The starting design was a nanobody modelled against immunity protein 8 of a polymorphic toxin system from the Rhizobium/Agrobacterium group. All structures and binding effects described here are computed estimates and would have to be confirmed by experiment.

Target sequence: MLELRADIIVAISAGETFDIEMDGSETIANVSSDDADIWLQLAIGPKGADWTETFSVRVVTPNRVPFKSDETRIIRIHRYSHDTLLDYLRTAVAACERDTWEGCLEALRVKFLWEWDTPNARKRKR

Starting nanobody sequence: DVQLQESGGGLVQAGGSLRLSCAASGSVFSFAVMGWWRQAPGKEREFVARISKRGRTKLADSVKGRFTISIDSAENTLALQMNRLKPEDTAVYYCFAFTRYMYWGQGTQVTVSS

The predicted pose of the binder on its target:
Amino acid sequence: MLELRADIIVAISAGETFDIEMDGSETIANVSSDDADIWLQLAIGPKGADWTETFSVRVVTPNRVPFKSDETRIIRIHRYSHDTLLDYLRTAVAACERDTWEGCLEALRVKFLWEWDTPNARKRKR
Amino acid sequence: DVQLQESGGGLVQAGGSLRLSCAASGSVFSFAVMGWWRQAPGKEREFVARISKRGRTKLADSVKGRFTISIDSAENTLALQMNRLKPEDTAVYYCFAFTRYMYWGQGTQVTVSS
């Protein structure tokens, strides 16, 4: 079973950028427990490896759930907090651990939008 | 609709320097993150450097102290200054940008001869 690690590259809320970290105390100042709409970029890879793959995901409270979103992945959080976000991400990534990276990646692609699954990447035939 | 175009690649002797540039079809400040990664033949893609809109930078351990990432506001480009180049730096270098989705350029070849 490969152990996975995840890092937050950036968080975007209401057009503003936040450099929050998985092990940090800094928060996204412009969200509340009942109103959050956050776009995350994540670096995820095997623990101990010197490489990661890049993923994105949108995190929303119920009032922000879109009608359609075929081009991203959505995490729904009933009541938003910094700790709830971090706990969810840790749990979600750990749930994708498999015996091989290819197995981990298959599971991660269900929960998170892999950089090579984006519309731009598909147009480049990679 | 986002377009990224790298330039500045080429052939250089070990110990030399190159400066890569990445032009974007809109303002470089419209992206939350821009950066570089590279891929050598037969190898996995490797993160090189990134810079956030707020100016926080991160570089791969293999290039720390040798590479510098910056945004050139006057030219509206992302730049990668590469100093003390090694043969191991030989790769295609790709510019990337992130807002809601990840966007990539077509790549520029960097070849470092011994």

Residues were numbered sequentially along each chain, without an antibody numbering scheme. The nanobody sat across the target's strands, with A32 and V33 of CDR1 against a hydrophobic patch formed by target I9, V10 and I12. In CDR2, R50 touched target I9, while S52, R54 and R56 met target T17, D19 and E21. In CDR3, F98 lay among several strand residues and R100 rested on target W39. Framework residues W37 and R45 reached target W116. Each variant was built on the best design so far, called the reference, and compared with it.

## Variant 1: position 50

R50->P ranked lower than the starting design. The CDR2 arginine had lain against target I9, and with proline no reliable binding pose was found. Proline restricts the backbone and lacks an amide hydrogen, so it may have distorted the strand leading into the loop.

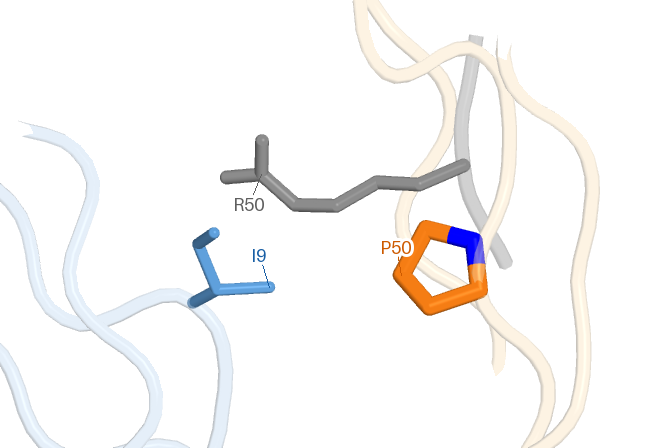
The R50->P edit beside target I9, with the old side chain in gray, the new one in orange and target residues in blue. Each close-up shows one of several predicted models, with close polar atoms joined by dashes; the text counts only contacts that most of the models share.

## Variant 2: positions 50 and 101

Together, R50->S and Y101->N ranked far higher, and this variant became the reference. S50 only grazed target I9. In CDR3, Y101 had hydrogen-bonded to target E71 and leaned on it and L113, whereas N101 had no persistent partner.

The gains appeared in the framework, where W37 now packed against and hydrogen-bonded to target T54, and E46 met target W51. Binder Y103 and W104 lost contact with target N120 and E115, respectively. Removing bulk may have let the nanobody settle differently, but neither edit could be credited alone.

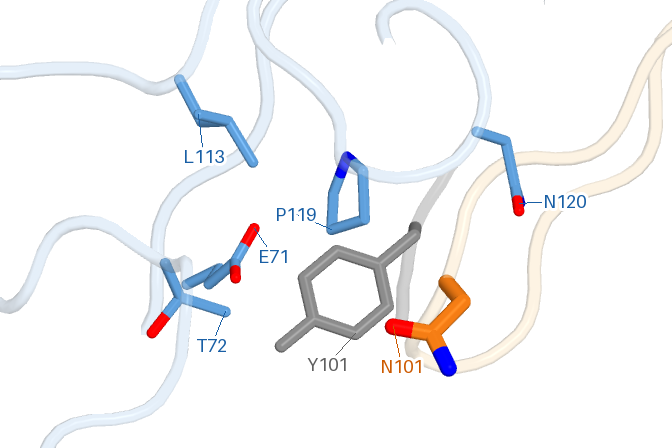
The Y101->N edit with target E71, T72, L113, P119 and N120.

## Variant 3: positions 33 and 50

The pair V33->I and S50->I strongly underperformed in silico. V33 had sat against target I9 and V10, with S50 at the edge of I9, and the variant could not be placed with confidence. Although isoleucine suits hydrophobic surfaces, two enlarged side chains near the same target residue may have crowded it.

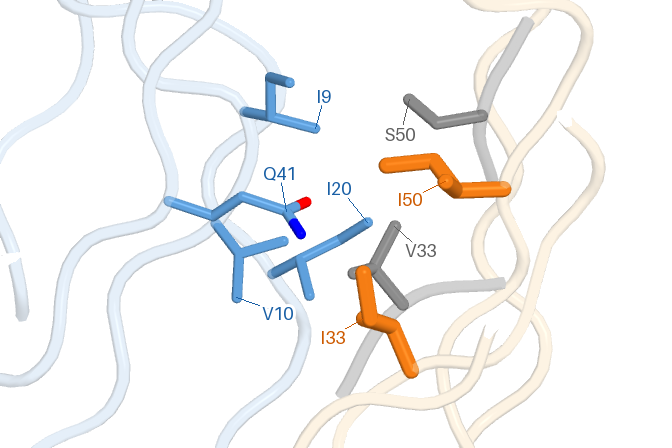
The V33->I and S50->I edits with target I9, V10, I20 and Q41.

## Variant 4: positions 52 and 54

Combining S52->G with R54->K in CDR2 gave a much lower rank. In the reference, S52 hydrogen-bonded to target D19, and R54 lay on target T17 and formed a salt bridge with target E26. No dependable pose remained. Glycine removed the hydroxyl, and lysine kept the charge without arginine's flat guanidinium group; either could have mattered.

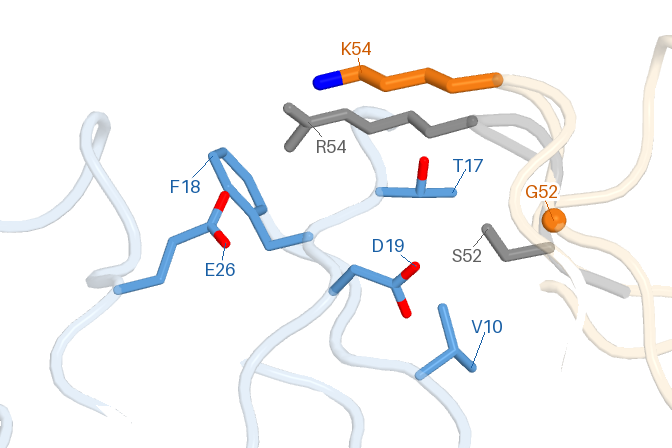
The S52->G and R54->K edits with target V10, T17, F18, D19 and E26.

## Variant 5: position 100

R100->Y ranked far below the reference. The CDR3 arginine had rested on target W39, and the tyrosine variant had no well-defined pose. Arginine can stack its charged end on an indole ring, an interaction that a neutral, stiffer side chain may have failed to replace.

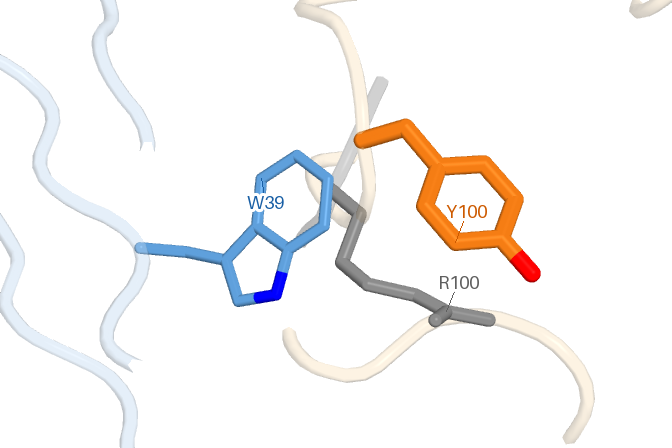
The R100->Y edit beside target W39.

## Variant 6: positions 32 and 100

With A32->F and R100->K, the design underperformed by a wide margin in silico. A32 had contacted target I12 and R100 target W39, but the variant's placement was uncertain. Phenylalanine may have been too large for the alanine site, or lysine a poorer partner for the indole.

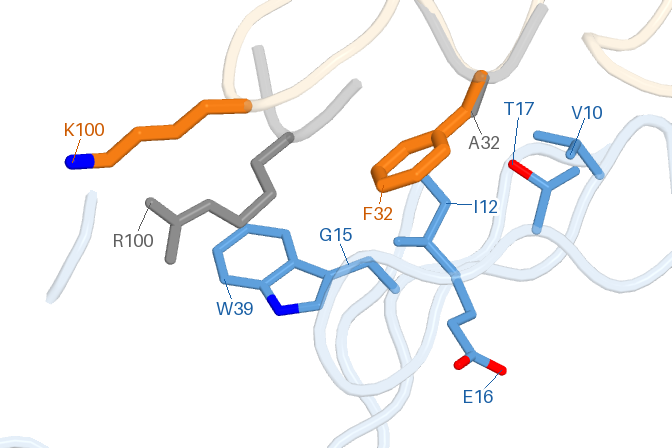
The A32->F and R100->K edits, laid onto the earlier design's pose, with target V10, I12, T17 and W39.

## Variant 7: position 32

On its own, A32->W ranked far lower. The small CDR1 methyl group had fitted against target I12, and tryptophan yielded no credible pose. Both variants with an aromatic residue here were consistent with a tight space, however hydrophobic the facing surface.

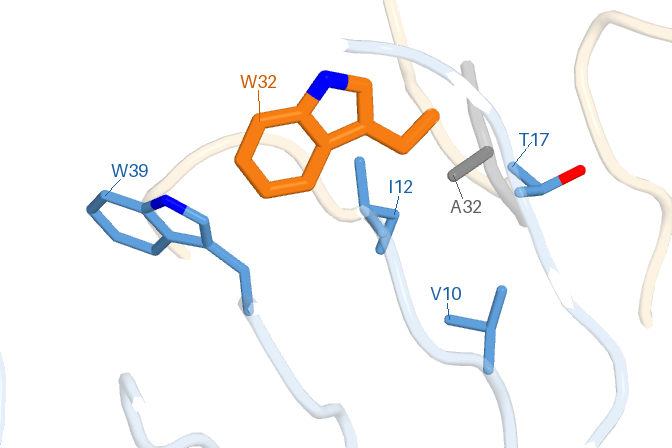
The A32->W edit with target V10, I12, T17 and W39.

## Variant 8: position 96

A much lower rank followed F96->P. This phenylalanine at the base of CDR3 had only brushed target Q41, yet the variant had no reliable pose. So slight a contact hardly explained the result, and proline may instead have disturbed the strand supporting the loop.

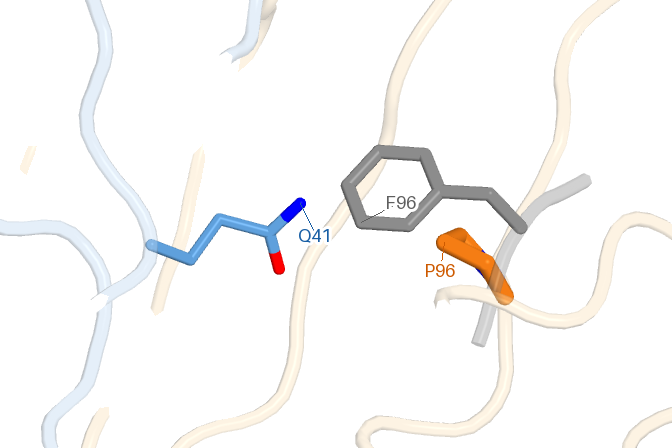
The F96->P edit beside target Q41.

## Variant 9: positions 99 and 101

The CDR3 edits T99->L and N101->Q substantially underperformed in silico. Leucine, like threonine, made only marginal contact with target I12, and neither asparagine nor glutamine held a lasting target contact. These contacts did not account for the drop.

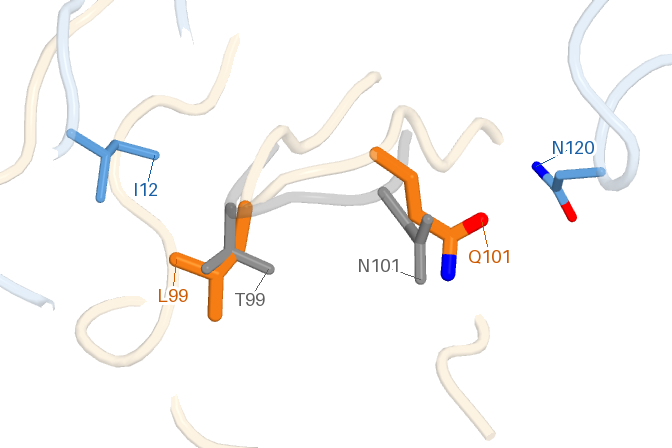
The T99->L and N101->Q edits with target I12 and N120.

## Variant 10: position 33

V33->S outperformed the reference in silico and was carried forward. Valine had packed against target I9 and V10. Serine gave up I9, kept V10 and added a hydrogen bond to target Q41, while binder Y103 regained target N120. A small hydroxyl side chain apparently suited this border between hydrophobic and polar surface, in keeping with the lower rank of the variant carrying isoleucine here.

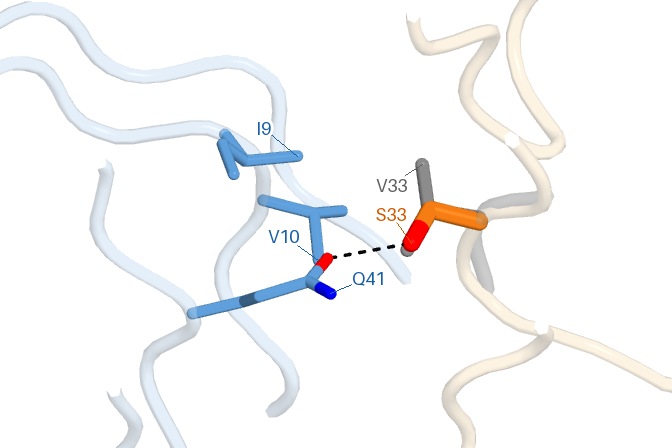
The V33->S edit with target I9, V10 and Q41.

## Variant 11: position 54

R54->F ranked well below the new reference. Arginine had lain along target T17, and phenylalanine left the pose unresolved. The stretch around T17 includes acidic residues and may favor a long, basic side chain over a nonpolar ring, although charge alone had not sufficed in the lysine-containing double variant.

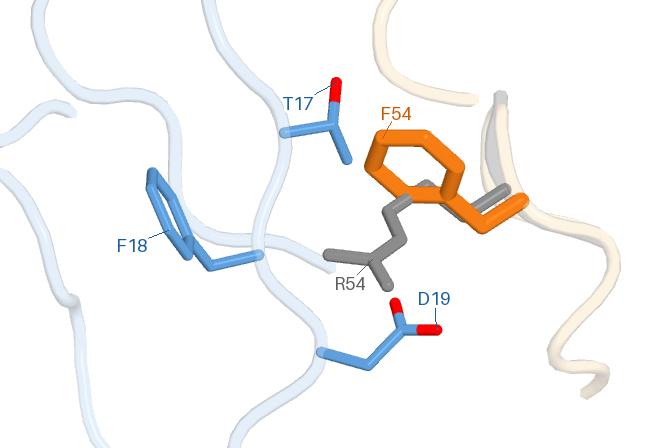
The R54->F edit with target T17, F18 and D19.

## Variant 12: position 99

The rank fell sharply with T99->G. Position 99 remained at the fringe of target I12, but contacts disappeared in CDR2: R56 lost its salt bridge to target D19, and K58 lost both packing and a salt bridge with target D7. Threonine may have helped hold CDR3 in shape and so orient the whole nanobody, a role that neither flexible glycine nor leucine would necessarily fill.

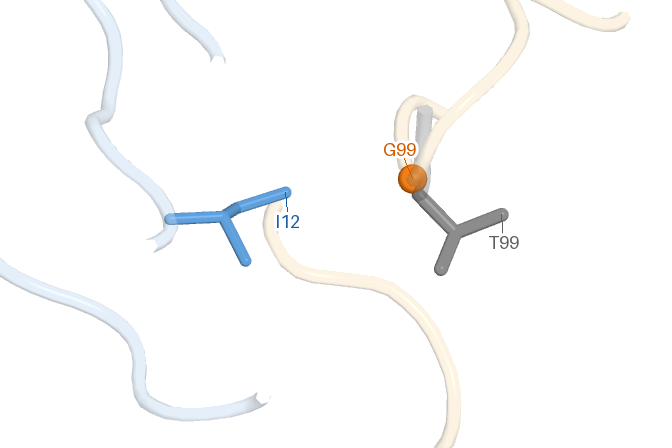
The T99->G edit beside target I12.

## Variant 13: positions 54 and 103

R54->D combined with Y103->G ranked far lower. R54 had contacted target T17, and Y103 of CDR3 target N120; no trustworthy pose emerged without them. Aspartate brought negative charge near target D19, and glycine removed an entire ring. Their effects could not be separated.

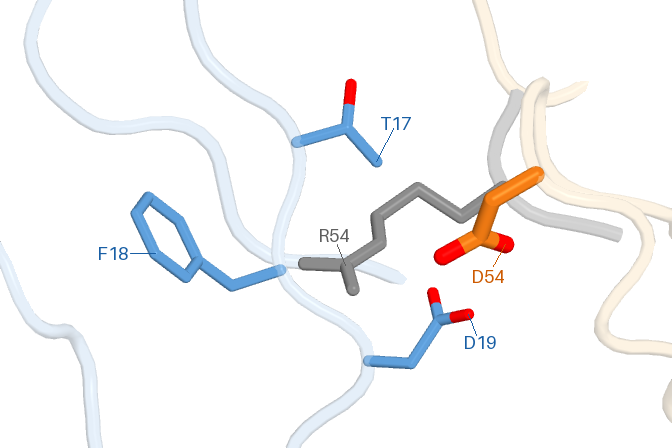
The R54->D edit, laid onto the earlier design's pose, with target T17, F18 and D19.

## Variant 14: position 98

In silico, F98->M underperformed heavily. The CDR3 phenylalanine had nestled among target V10, I12, L40, Q41 and S56, and the methionine variant could not be positioned reliably. Hydrophobicity alone seemed insufficient, as the site probably needed the breadth and rigidity of a ring.

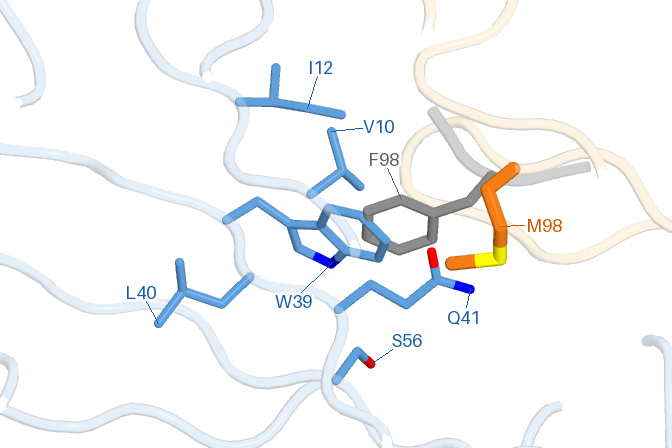
The F98->M edit with target V10, I12, W39, L40, Q41 and S56.

## Variant 15: positions 52 and 99

The variant carrying S52->M and T99->I ranked much lower. S52 had hydrogen-bonded to target D19, T99 had skimmed target I12, and the new pose was indeterminate. Methionine could not donate that hydrogen bond, and isoleucine kept threonine's branching without its hydroxyl. Every replacement at either position had removed a hydroxyl, though S52 was never changed alone.

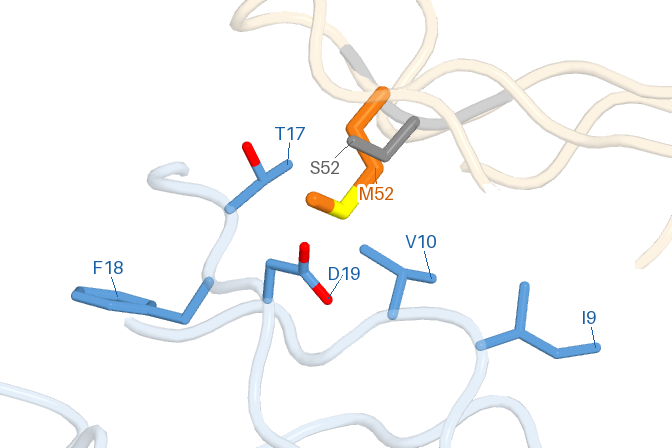
The S52->M edit with target I9, V10, T17, F18 and D19.

## Variant 16: position 102

M102->I ranked higher and replaced the reference. This CDR3 side chain shifted its contact from target T54 to target T118, while the backbone hydrogen bond to target N120 persisted. The shorter, branched isoleucine may have fitted better against the target's loop or steadied CDR3.

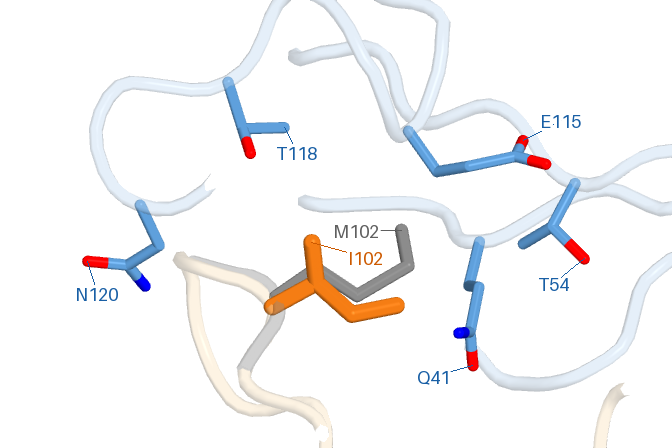
The M102->I edit with target Q41, T54, E115, T118 and N120.

## The resulting design

The best design carried V33->S, R50->S, Y101->N and M102->I. It ranked far higher than the starting design, and its interface was predicted with confidence.

Final nanobody sequence: DVQLQESGGGLVQAGGSLRLSCAASGSVFSFASMGWWRQAPGKEREFVASISKRGRTKLADSVKGRFTISIDSAENTLALQMNRLKPEDTAVYYCFAFTRNIYWGQGTQVTVSS

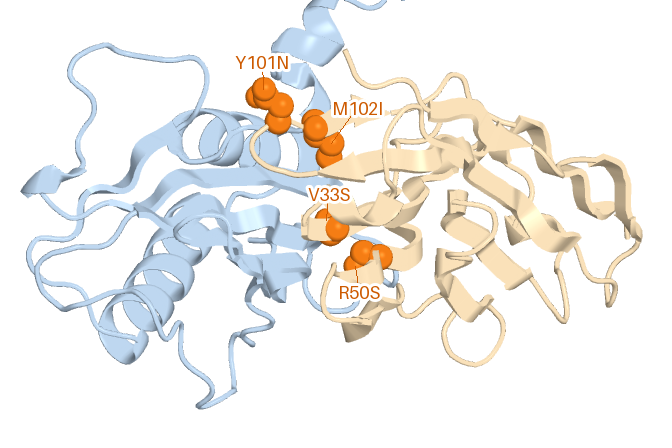
The final complex, with the target in pale blue, the binder in pale orange and side chains differing from the start as orange spheres.

On the target's strands, the predictions favored an aromatic ring at binder position 98, a small residue at 32 against target V10 and I12, and a small hydrogen-bonding residue at 33 facing target Q41. Nearby, they favored arginine at 100 on target W39, threonine at 99 and isoleucine at 102 against target T118. The smaller S50 and N101 were favored as a pair.

Along the target's acidic edge, the preferred CDR2 was polar and basic. S52 hydrogen-bonded to target D19, R54 lay on target T17, and R56 and K58 between them formed salt bridges with target D7, D19 and E21. Framework residues extended the modelled interface, with W37 on target T54 and E115, F47 pairing its backbone with target T52, and W104 against target W116, N120, A121 and R124, although these positions were never varied.

The predictions argued against proline at binder positions 50 or 96, bulky aromatics at 32, and replacing R54, F98 or R100. They also disfavored changing T99, even though it made almost no contact with the target.